# Minibinder mutations on a zinc ribbon domain-containing protein

The target is a zinc ribbon domain-containing protein. Zinc ribbons are small folds in which cysteines usually hold a zinc ion.

Target sequence: MSVQGRTYRYVGPVDLKAGVRPDNGGCRIGTAADFGSWVAERSAAELVEPFTFVVGTDGVLRLAPRRSEHVACAGGETVLSAGEISFTREAGRWAVSDVSNLSTGYCPDAISWSAVARALDDIELGRPPGFTHEVVFRRCPGCKEHNIVREDDFVCVFCGSDLPEAWNVDPAA

The binder is an 82-residue helical minibinder.

Starting design: SKKLTDEEQYQKEMNELRSKEVERLLGKMKKLVEKIEKEGKSKKELKRLLGLQQTLIDKYIYIEENNPKVKAKFKKYFKKYQ

Modelled complex:
């Protein structure tokens, strides 16, 4: 019945998740009208910086201020994707200018773009065909630290062990 | 003197918890720096140090707003091998 794809559990520090107040999550943006109301309340200074986003398991985009923890934005819940997002205004219309899956708390795989694209299409924003900055996450099997793989260098920055070729951050997945 | 709103107090608490994780990662960076100084600089080890620095930037670039002690330590290790 549900074809939402892979879900991502929080894999960051346990203390951070424990401190989350579930009803203090990010602002739900489910429609074009939701986005219009939300963006009208943002200052020009806020809009030149990236926002924190998650896509909840309900498929809905949630936005929080720059520098928010993704786990707080998600209200402590499992997500379909997480990252950073920026908006630009062209010819009086808003569109996504940059979007990444950069969330070290959730470490979403690049395939999570499908959930982001659906959420953005549901709110009728113009958007790129994929993440404009794509992040590759791996969990080190030796020291268990979460790595961002850069320049196809699959070596753990913490201990020097080899990193797997496939996404492996949540071992229960 | 000014009292924090409930939301400001919540953000302060979240930032303190984030700073604890940054301290943990700075400890790992310190150990890597000490290893490089003891055993000599290799291209592989310097590349790892740069990768770890960039990981801290990507995870916690905003720490400077909320914890001056951690911010100072971050700058110390960030600059050492640039």
């Amino acid at each position: 019945m549900s074809v939402q794809g892979r879900t991502y559990r929080y894999v960051g520090p346990v203390d951070l998740k424990a401190g989350v107040r579930p009803d203090n999550g990010g602002c739900r943006i489910g429609t074009a009208a939701d986005f219009g109301s939300w963006v009208a309340e943002r200052s020009a200074a806020e809009l030149v910086e990236p926002f924190t986003f998650v896509v909840g398991t309900d498929g809905v985009l949630r936005l929080a201020p720059r520098r928010s923890e993704h786990v707080a934005c998600a209200g402590g819940e499992t997500v379909l994707s997480a990252g950073e997002i920026s908006f630009t205004r062209e010819a009086g219309r808003w569109a996504v200018s940059d979007v990444s899956n950069l969330s070290t708390g959730y470490c979403p795989d690049a395939i999570s773009w499908s959930a982001v694209a659906r959420a953005l299409d549901d709110i009728e924003l113009g958007r790129p065909p994929g993440f404009t900055h794509e992040v590759v996450f791996r969990r080190c099997p030796g020291c268990k630290e979460h790595n961002i793989v850069r320049e196809d260098d699959f070596v753990c920055v913490f201990c020097g062990s080899d990193l797997p070729e496939a996404w492996n951050v949540d071992p229960a997945a | 003197s000014k009292k924090l709103t409930d939301e400001e107090q919540y953000q302060k608490e979240m930032n303190e918890l984030r700073s604890k994780e940054v301290e943990r990662l700075l400890g790992k960076m310190k150990k890597l720096v000490e290893k490089i100084e003891k055993e000599g600089k290799s291209k592989k080890e310097l590349k790892r140090l740069l990768g770890l620095q960039q990981t801290l930037i990507d995870k916690y670039i905003y720490i400077e707003e909320n914890n001056p002690k951690v911010k100072a330590k971050f700058k110390k290790y960030f600059k050492k091998y640039q």

Structures and binding outcomes on this page are all computed; none comes from an assay. Each mutant is built on the best design so far and replaces it only if predicted to bind better.

## The site

The target offers charged and greasy patches side by side. Asp15, Glu69, Glu145 and Asp153 are acidic, Arg21, Arg67 and Arg150 are basic, and Val157 and Phe158 form a greasy area beside Cys159. In the starting design, the binder's first helix runs past Arg21, Leu16, Glu69 and Glu145 to Phe158. Its second helix covers Arg150, Asp153 and Val157, and the start of its third meets Arg67.

## Y10L

Versus the best design so far, Y10L is predicted to bind worse. In helix 1 of the binder, Tyr10 lies against the target's Val20, Arg21 and Asn24, and its side chain hydrogen-bonds to the backbone of Arg21. Leu10 keeps only Asn24. Leucine has no hydroxyl to make that bond, which probably contributes to the loss. Binder Glu65 also loses its salt bridge with target Arg67. The starting design stays in place.

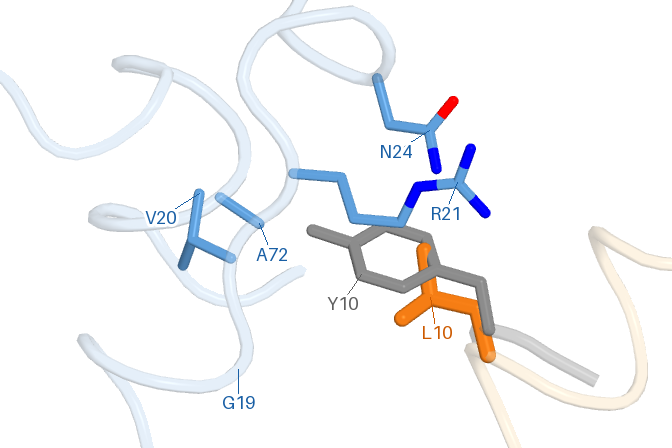
Y10L in close-up, with the old side chain gray, the new one orange, and target residues Gly19, Val20, Arg21, Asn24 and Ala72 blue. Each close-up shows one of several predicted models, with close polar atoms joined by dashes; some don't hold up in repeat predictions, and the text doesn't count them.

## L32H

Predicted binding with L32H in the binder: improved. At the end of helix 1, Leu32 only grazes the target's Val157, whereas His32 sits against Phe158 and Cys159. An aromatic ring plausibly suits the surface beside Phe158. The whole pose shifts too: binder Met29 reaches Phe158 and Met14 reaches Leu16, while Lys47 loses its salt bridge with Asp153 and Arg48 its hydrogen bond to the backbone of Val157. The gain may therefore not belong to the histidine contacts alone. L32H is carried forward.

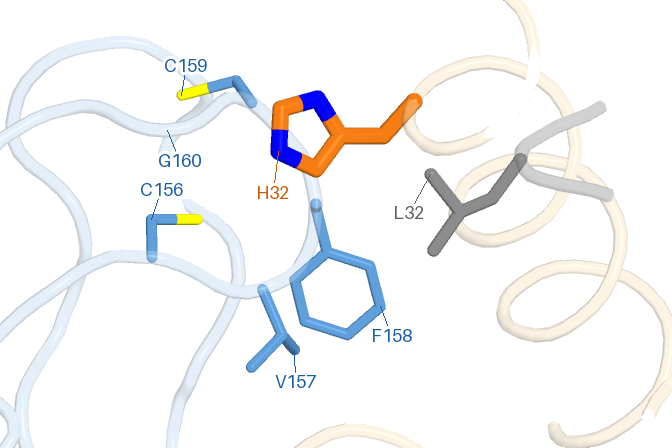
L32H in close-up, near target residues Cys156, Val157, Phe158, Cys159 and Gly160.

## L52I

With L52I, the hold of the binder on the target is predicted to loosen. In the current pose, Leu52 in helix 2 touches the target's Arg150, Asp153 and Val157; Ile52 gives up Arg150. The two side chains are equally greasy but branch differently, so shape may matter here. The backbone of binder Gly51 gains a hydrogen bond to Arg150, yet the salt bridge between binder Lys20 and target Asp15 disappears. The mutation is dropped.

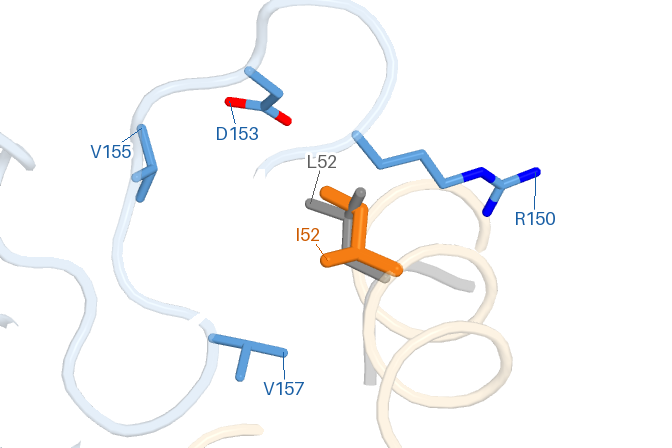
L52I in close-up, with target residues Arg150, Asp153, Val155 and Val157.

## T55E

Taken alone, the T55E mutant is predicted to bind the target about as tightly as the best design so far. Thr55, in helix 2, rests against target Arg150. Glu55 keeps that contact and adds a salt bridge, as opposite charges allow. Elsewhere, binder Leu56 reaches target Ile148 and binder Tyr62 hydrogen-bonds to target Glu84. These additions look favorable, and the contacts don't explain why no gain is predicted. The mutation isn't adopted.

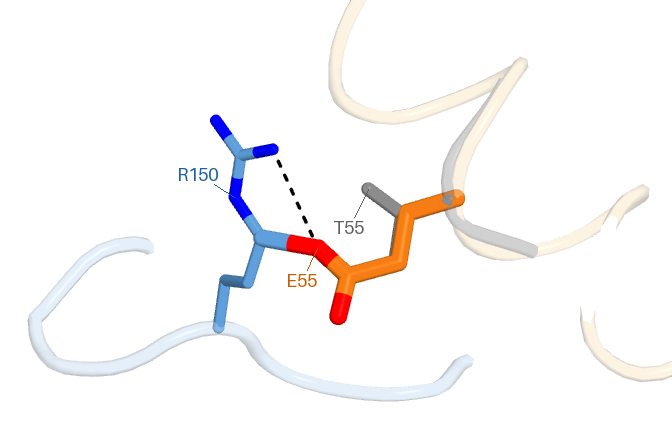
T55E in close-up, facing target residue Arg150.

## E45L, G51D, L52E

Versus the best design so far, the mutant with E45L, G51D and L52E is predicted to bind worse. Binder positions 45 and 51 have no steady target contact before or after. Glu52 gains a salt bridge with target Arg150 and still touches Val157, but loses Asp153, where two acids would tend to repel. Nearby, binder Gln53 loses its contact with Val157 and its hydrogen bond to that residue's backbone. Putting a charge in a greasy spot may be the problem, though the three mutations aren't separated. The best design is unchanged.

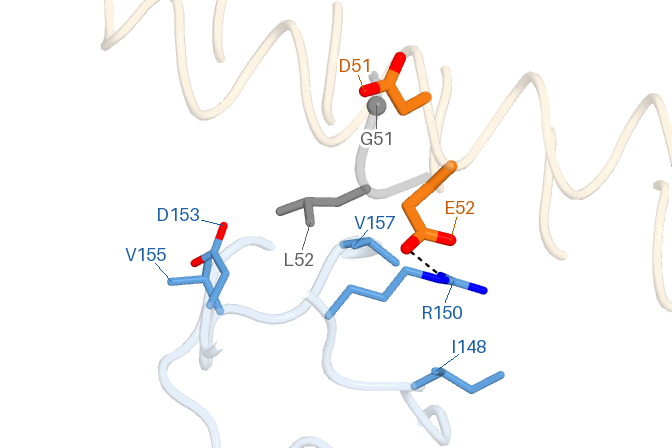
L52E and G51D in close-up, with target residues Ile148, Arg150, Asp153, Val155 and Val157.

## R18N, K20E, Y62S

Predicted binding with R18N, K20E and Y62S in the binder: much worse. Before the change, Arg18 lies along target Glu69 and forms a salt bridge with it, Lys20 pairs with target Asp15, and Tyr62 has no steady contact. The mutant can't be placed on the target with confidence, so its new contacts can't be read. Asparagine can't replace arginine's charge, and Glu20 would face an acid, but the mutations come together and share the blame. None is kept.

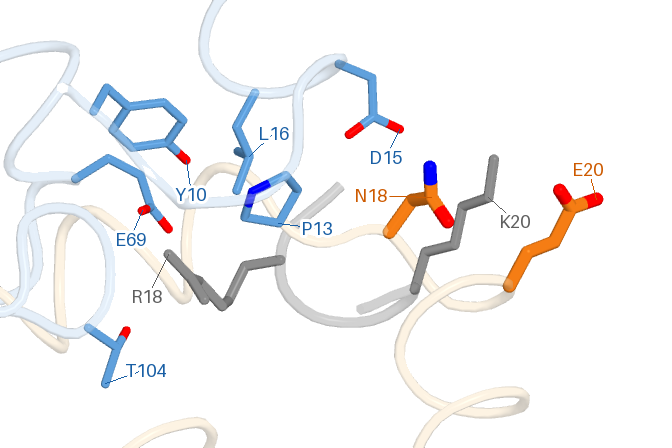
R18N and K20E laid onto the earlier design's pose, with target residues Tyr10, Pro13, Asp15, Leu16, Glu69 and Thr104.

## E13Q

With E13Q, the hold of the binder on the target is predicted to be about unchanged. Glu13, in helix 1, forms a salt bridge with target Arg21. Gln13 is neutral and has no steady contact. The lost bridge probably contributes little in this setting. The best design so far keeps Glu13.

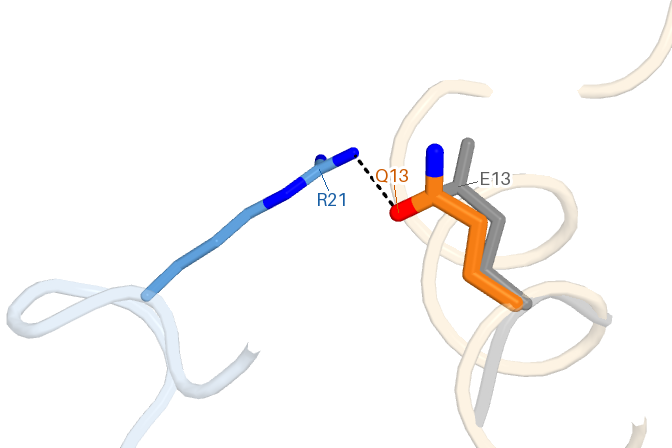
E13Q in close-up, facing target residue Arg21.

## K20E

Taken alone, the K20E mutant is predicted to bind the target about as tightly as the best design so far. The salt bridge from Lys20 to target Asp15 goes, and Glu20 finds no steady partner. Binder His32 gains a side-chain hydrogen bond to the backbone of target Val157, which may offset the loss. This mutation by itself therefore doesn't account for the large drop predicted when it is combined with R18N and Y62S. It isn't carried forward.

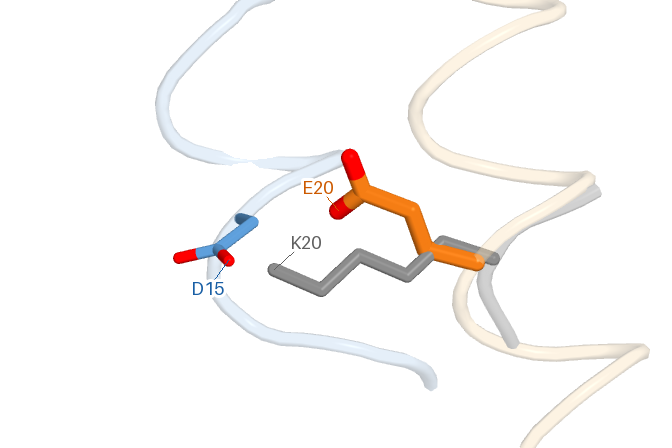
K20E in close-up, facing target residue Asp15.

## E65K

Versus the best design so far, E65K is predicted to bind about equally well. Glu65, in helix 3, pairs with target Arg67. Lys65 reverses the charge, touching Arg67 and Arg66 with no salt bridge to either. New contacts may compensate: binder Gln11 hydrogen-bonds to the backbone of Arg67, Met14 touches target Gly19, and Ile63 touches target Leu102. Binder Tyr10 loses target Val20. Glu65 stays.

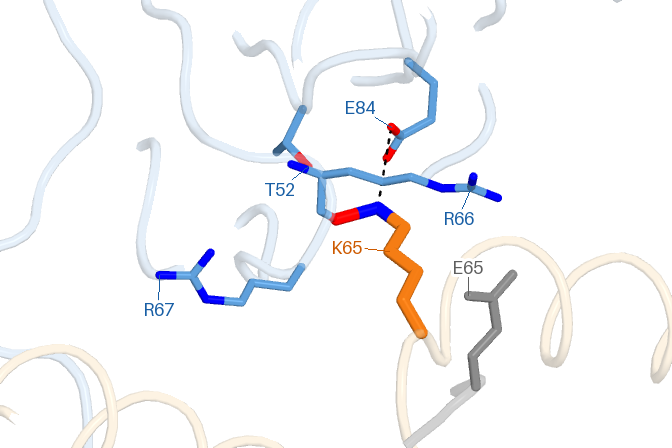
E65K with the old binder laid onto the new pose, near target residues Thr52, Arg66, Arg67 and Glu84.

## L17I

Predicted binding with L17I in the binder: about steady. Leu17 and Ile17 both touch the target's Asp15 and Leu16 from helix 1. They are similar in size and greasiness, which fits the result. Binder Met14 gains target Gly19, while binder Lys20 loses its salt bridge with Asp15. The best design so far keeps Leu17.

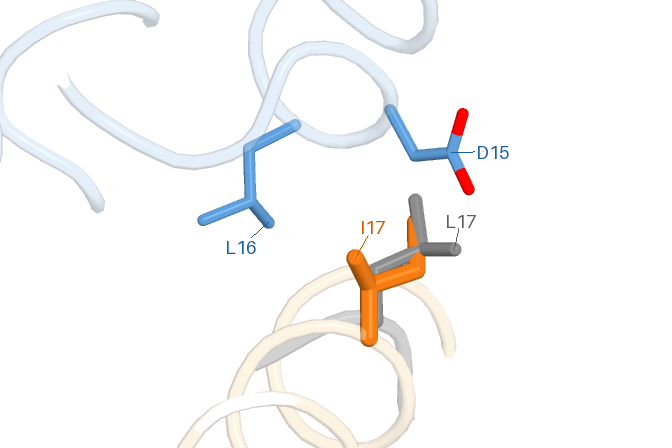
L17I in close-up, with target residues Asp15 and Leu16.

## D6E, R18G, T55V

With D6E, R18G and T55V, the hold of the binder on the target is predicted to loosen. Glu6 brushes target Arg21 as lightly as Asp6 does, and Val55 still rests on target Arg150. The clearest change is at position 18, where glycine has no side chain to pair with target Glu69 and only grazes it and Leu16. That is a likely source of the loss, but the mutations aren't tested apart. All three are dropped.

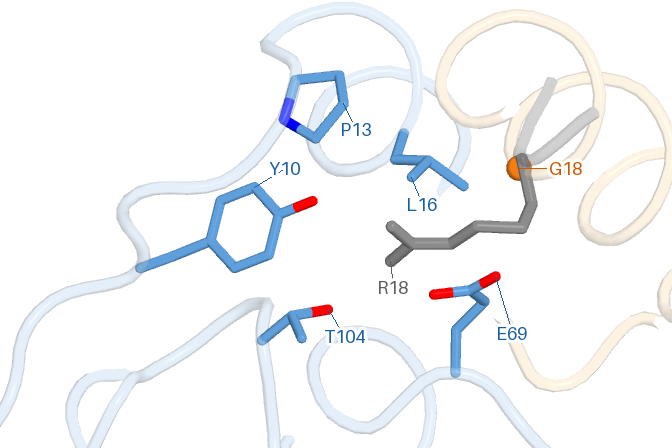
R18G in close-up, with target residues Tyr10, Pro13, Leu16, Glu69 and Thr104.

## K59S

Taken alone, the K59S mutant is predicted to bind the target about as tightly as the best design so far. Lys59, in helix 2, touches the target's Leu102 and Ile148; the shorter Ser59 keeps only Leu102. Binder Leu56 moves from target Asn147 to Ile148, perhaps covering for the lost contact. Lys59 stays.

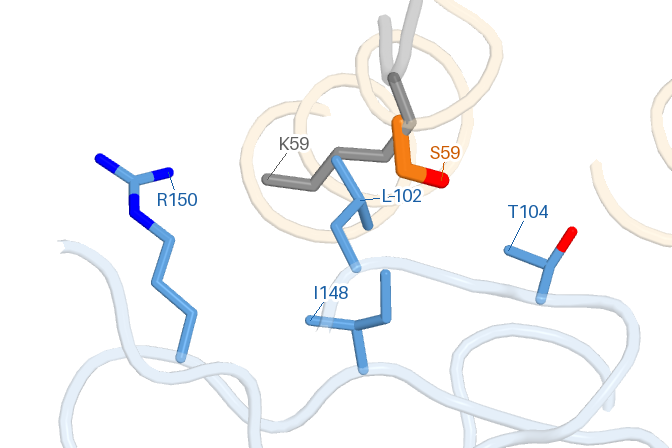
K59S in close-up, with target residues Leu102, Thr104, Ile148 and Arg150.

## E21R, Y60H, E65D

Versus the best design so far, the mutant with E21R, Y60H and E65D is predicted to bind worse. The mutated positions themselves look sound: binder Arg21 still touches target Pro13 and no longer sets an acid near Glu145, His60 gains target Thr104, and Asp65 keeps its salt bridge with target Arg67. The losses lie elsewhere. Binder Tyr10 loses Val20 and its hydrogen bond to the backbone of target Arg21, and binder Glu13 loses its bridge to Arg21. The weakened Tyr10 contacts may matter, but no single mutation can be blamed. The best design is unchanged.

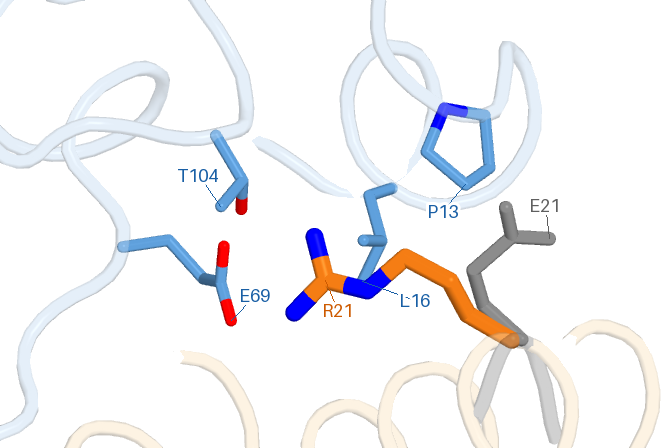
E21R in close-up, with target residues Pro13, Leu16, Glu69 and Thr104.

## M14R, K59A, I63L

Predicted binding with M14R, K59A and I63L in the binder: improved. Met14 touches the target's Leu16 and Glu69. Arg14 keeps both, adds a salt bridge with Glu69, and hydrogen-bonds through its side chain to the backbone of Leu16. Ala59 leaves only a faint contact, and position 63 has no steady one either way. Binder Glu7 now pairs with target Arg21, and Tyr10 hydrogen-bonds to the backbone of Gly19, while the bridges from Glu13 and Lys20 are lost. A positive charge beside Glu69 is a plausible reason for the gain, though the mutations aren't separated. All three are carried forward.

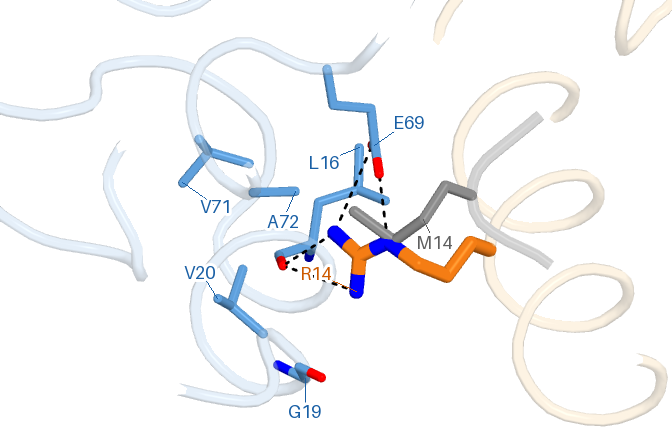
M14R in close-up, with target residues Leu16, Gly19, Val20, Glu69, Val71 and Ala72.

## D6E

With D6E, the hold of the binder on the target is predicted to be about unchanged. Asp6 only brushes target Arg21, and Glu6 has no steady contact. Binder Tyr10 loses its hydrogen bond to the backbone of Arg21 but keeps the one to Gly19, which may soften the effect. Asp6 stays.

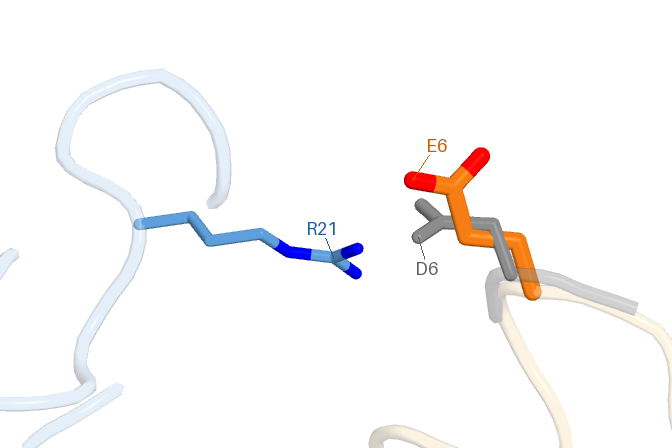
D6E in close-up, facing target residue Arg21.

## L17P, L25M, E65D

Taken together, L17P, L25M and E65D give a mutant predicted to bind the target about as tightly as the best design so far. Pro17 still touches the target's Asp15 and Leu16, Met25 still covers Phe158, and Asp65 keeps its salt bridges with Arg66 and Arg67. Binder Arg18 gains a hydrogen bond to target Thr104, but Glu7 loses its bridge to Arg21 and Tyr10 loses both backbone hydrogen bonds. The contacts don't explain why these losses cost so little. None of the three is adopted.

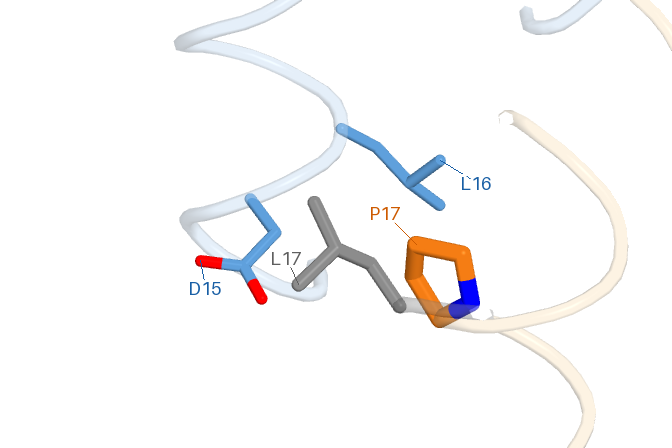
L17P in close-up, with target residues Asp15 and Leu16.

## The overall best design

The overall best is the starting design plus L32H, M14R, K59A and I63L. It is predicted to bind far better than the start.

Final design: SKKLTDEEQYQKERNELRSKEVERLLGKMKKHVEKIEKEGKSKKELKRLLGLQQTLIDAYIYLEENNPKVKAKFKKYFKKYQ

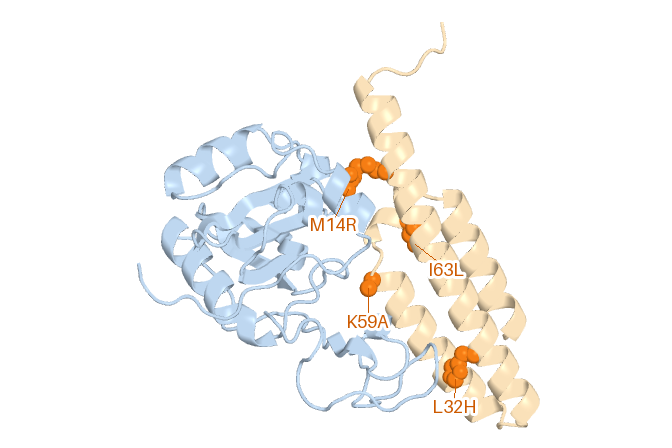
The whole final complex, with the target pale blue, the binder pale orange, and the side chains that differ from the start shown as orange spheres.

## What this target wants from a binder

The predictions favor a first helix with positive charge facing target Glu69. Arg18 is worth keeping, since both mutants that lack it are predicted to do worse, though always alongside other mutations. Arg14 appears to help, with the same caution.

At position 10 they favor tyrosine over leucine, although its exact hydrogen bonds can change without a predicted cost. At position 32, histidine beside Phe158 and Cys159 is preferred to leucine. Position 52 wants leucine: isoleucine is predicted to be worse, and so is the mutant carrying glutamate there.

Other positions are forgiving. Single mutations at 6, 13, 17, 20, 55, 59 and 65 leave predicted binding about level, so one salt bridge at the edge isn't a reliable gain. Binder Arg24 and Lys28 pair with target Glu145, and Arg48 pairs with Asp153 in the final design; these remain untested but fit the charges they face.

The main things to avoid are stripping the positive charge from position 18, placing an acid at position 52, and trading away Tyr10 for a purely greasy side chain.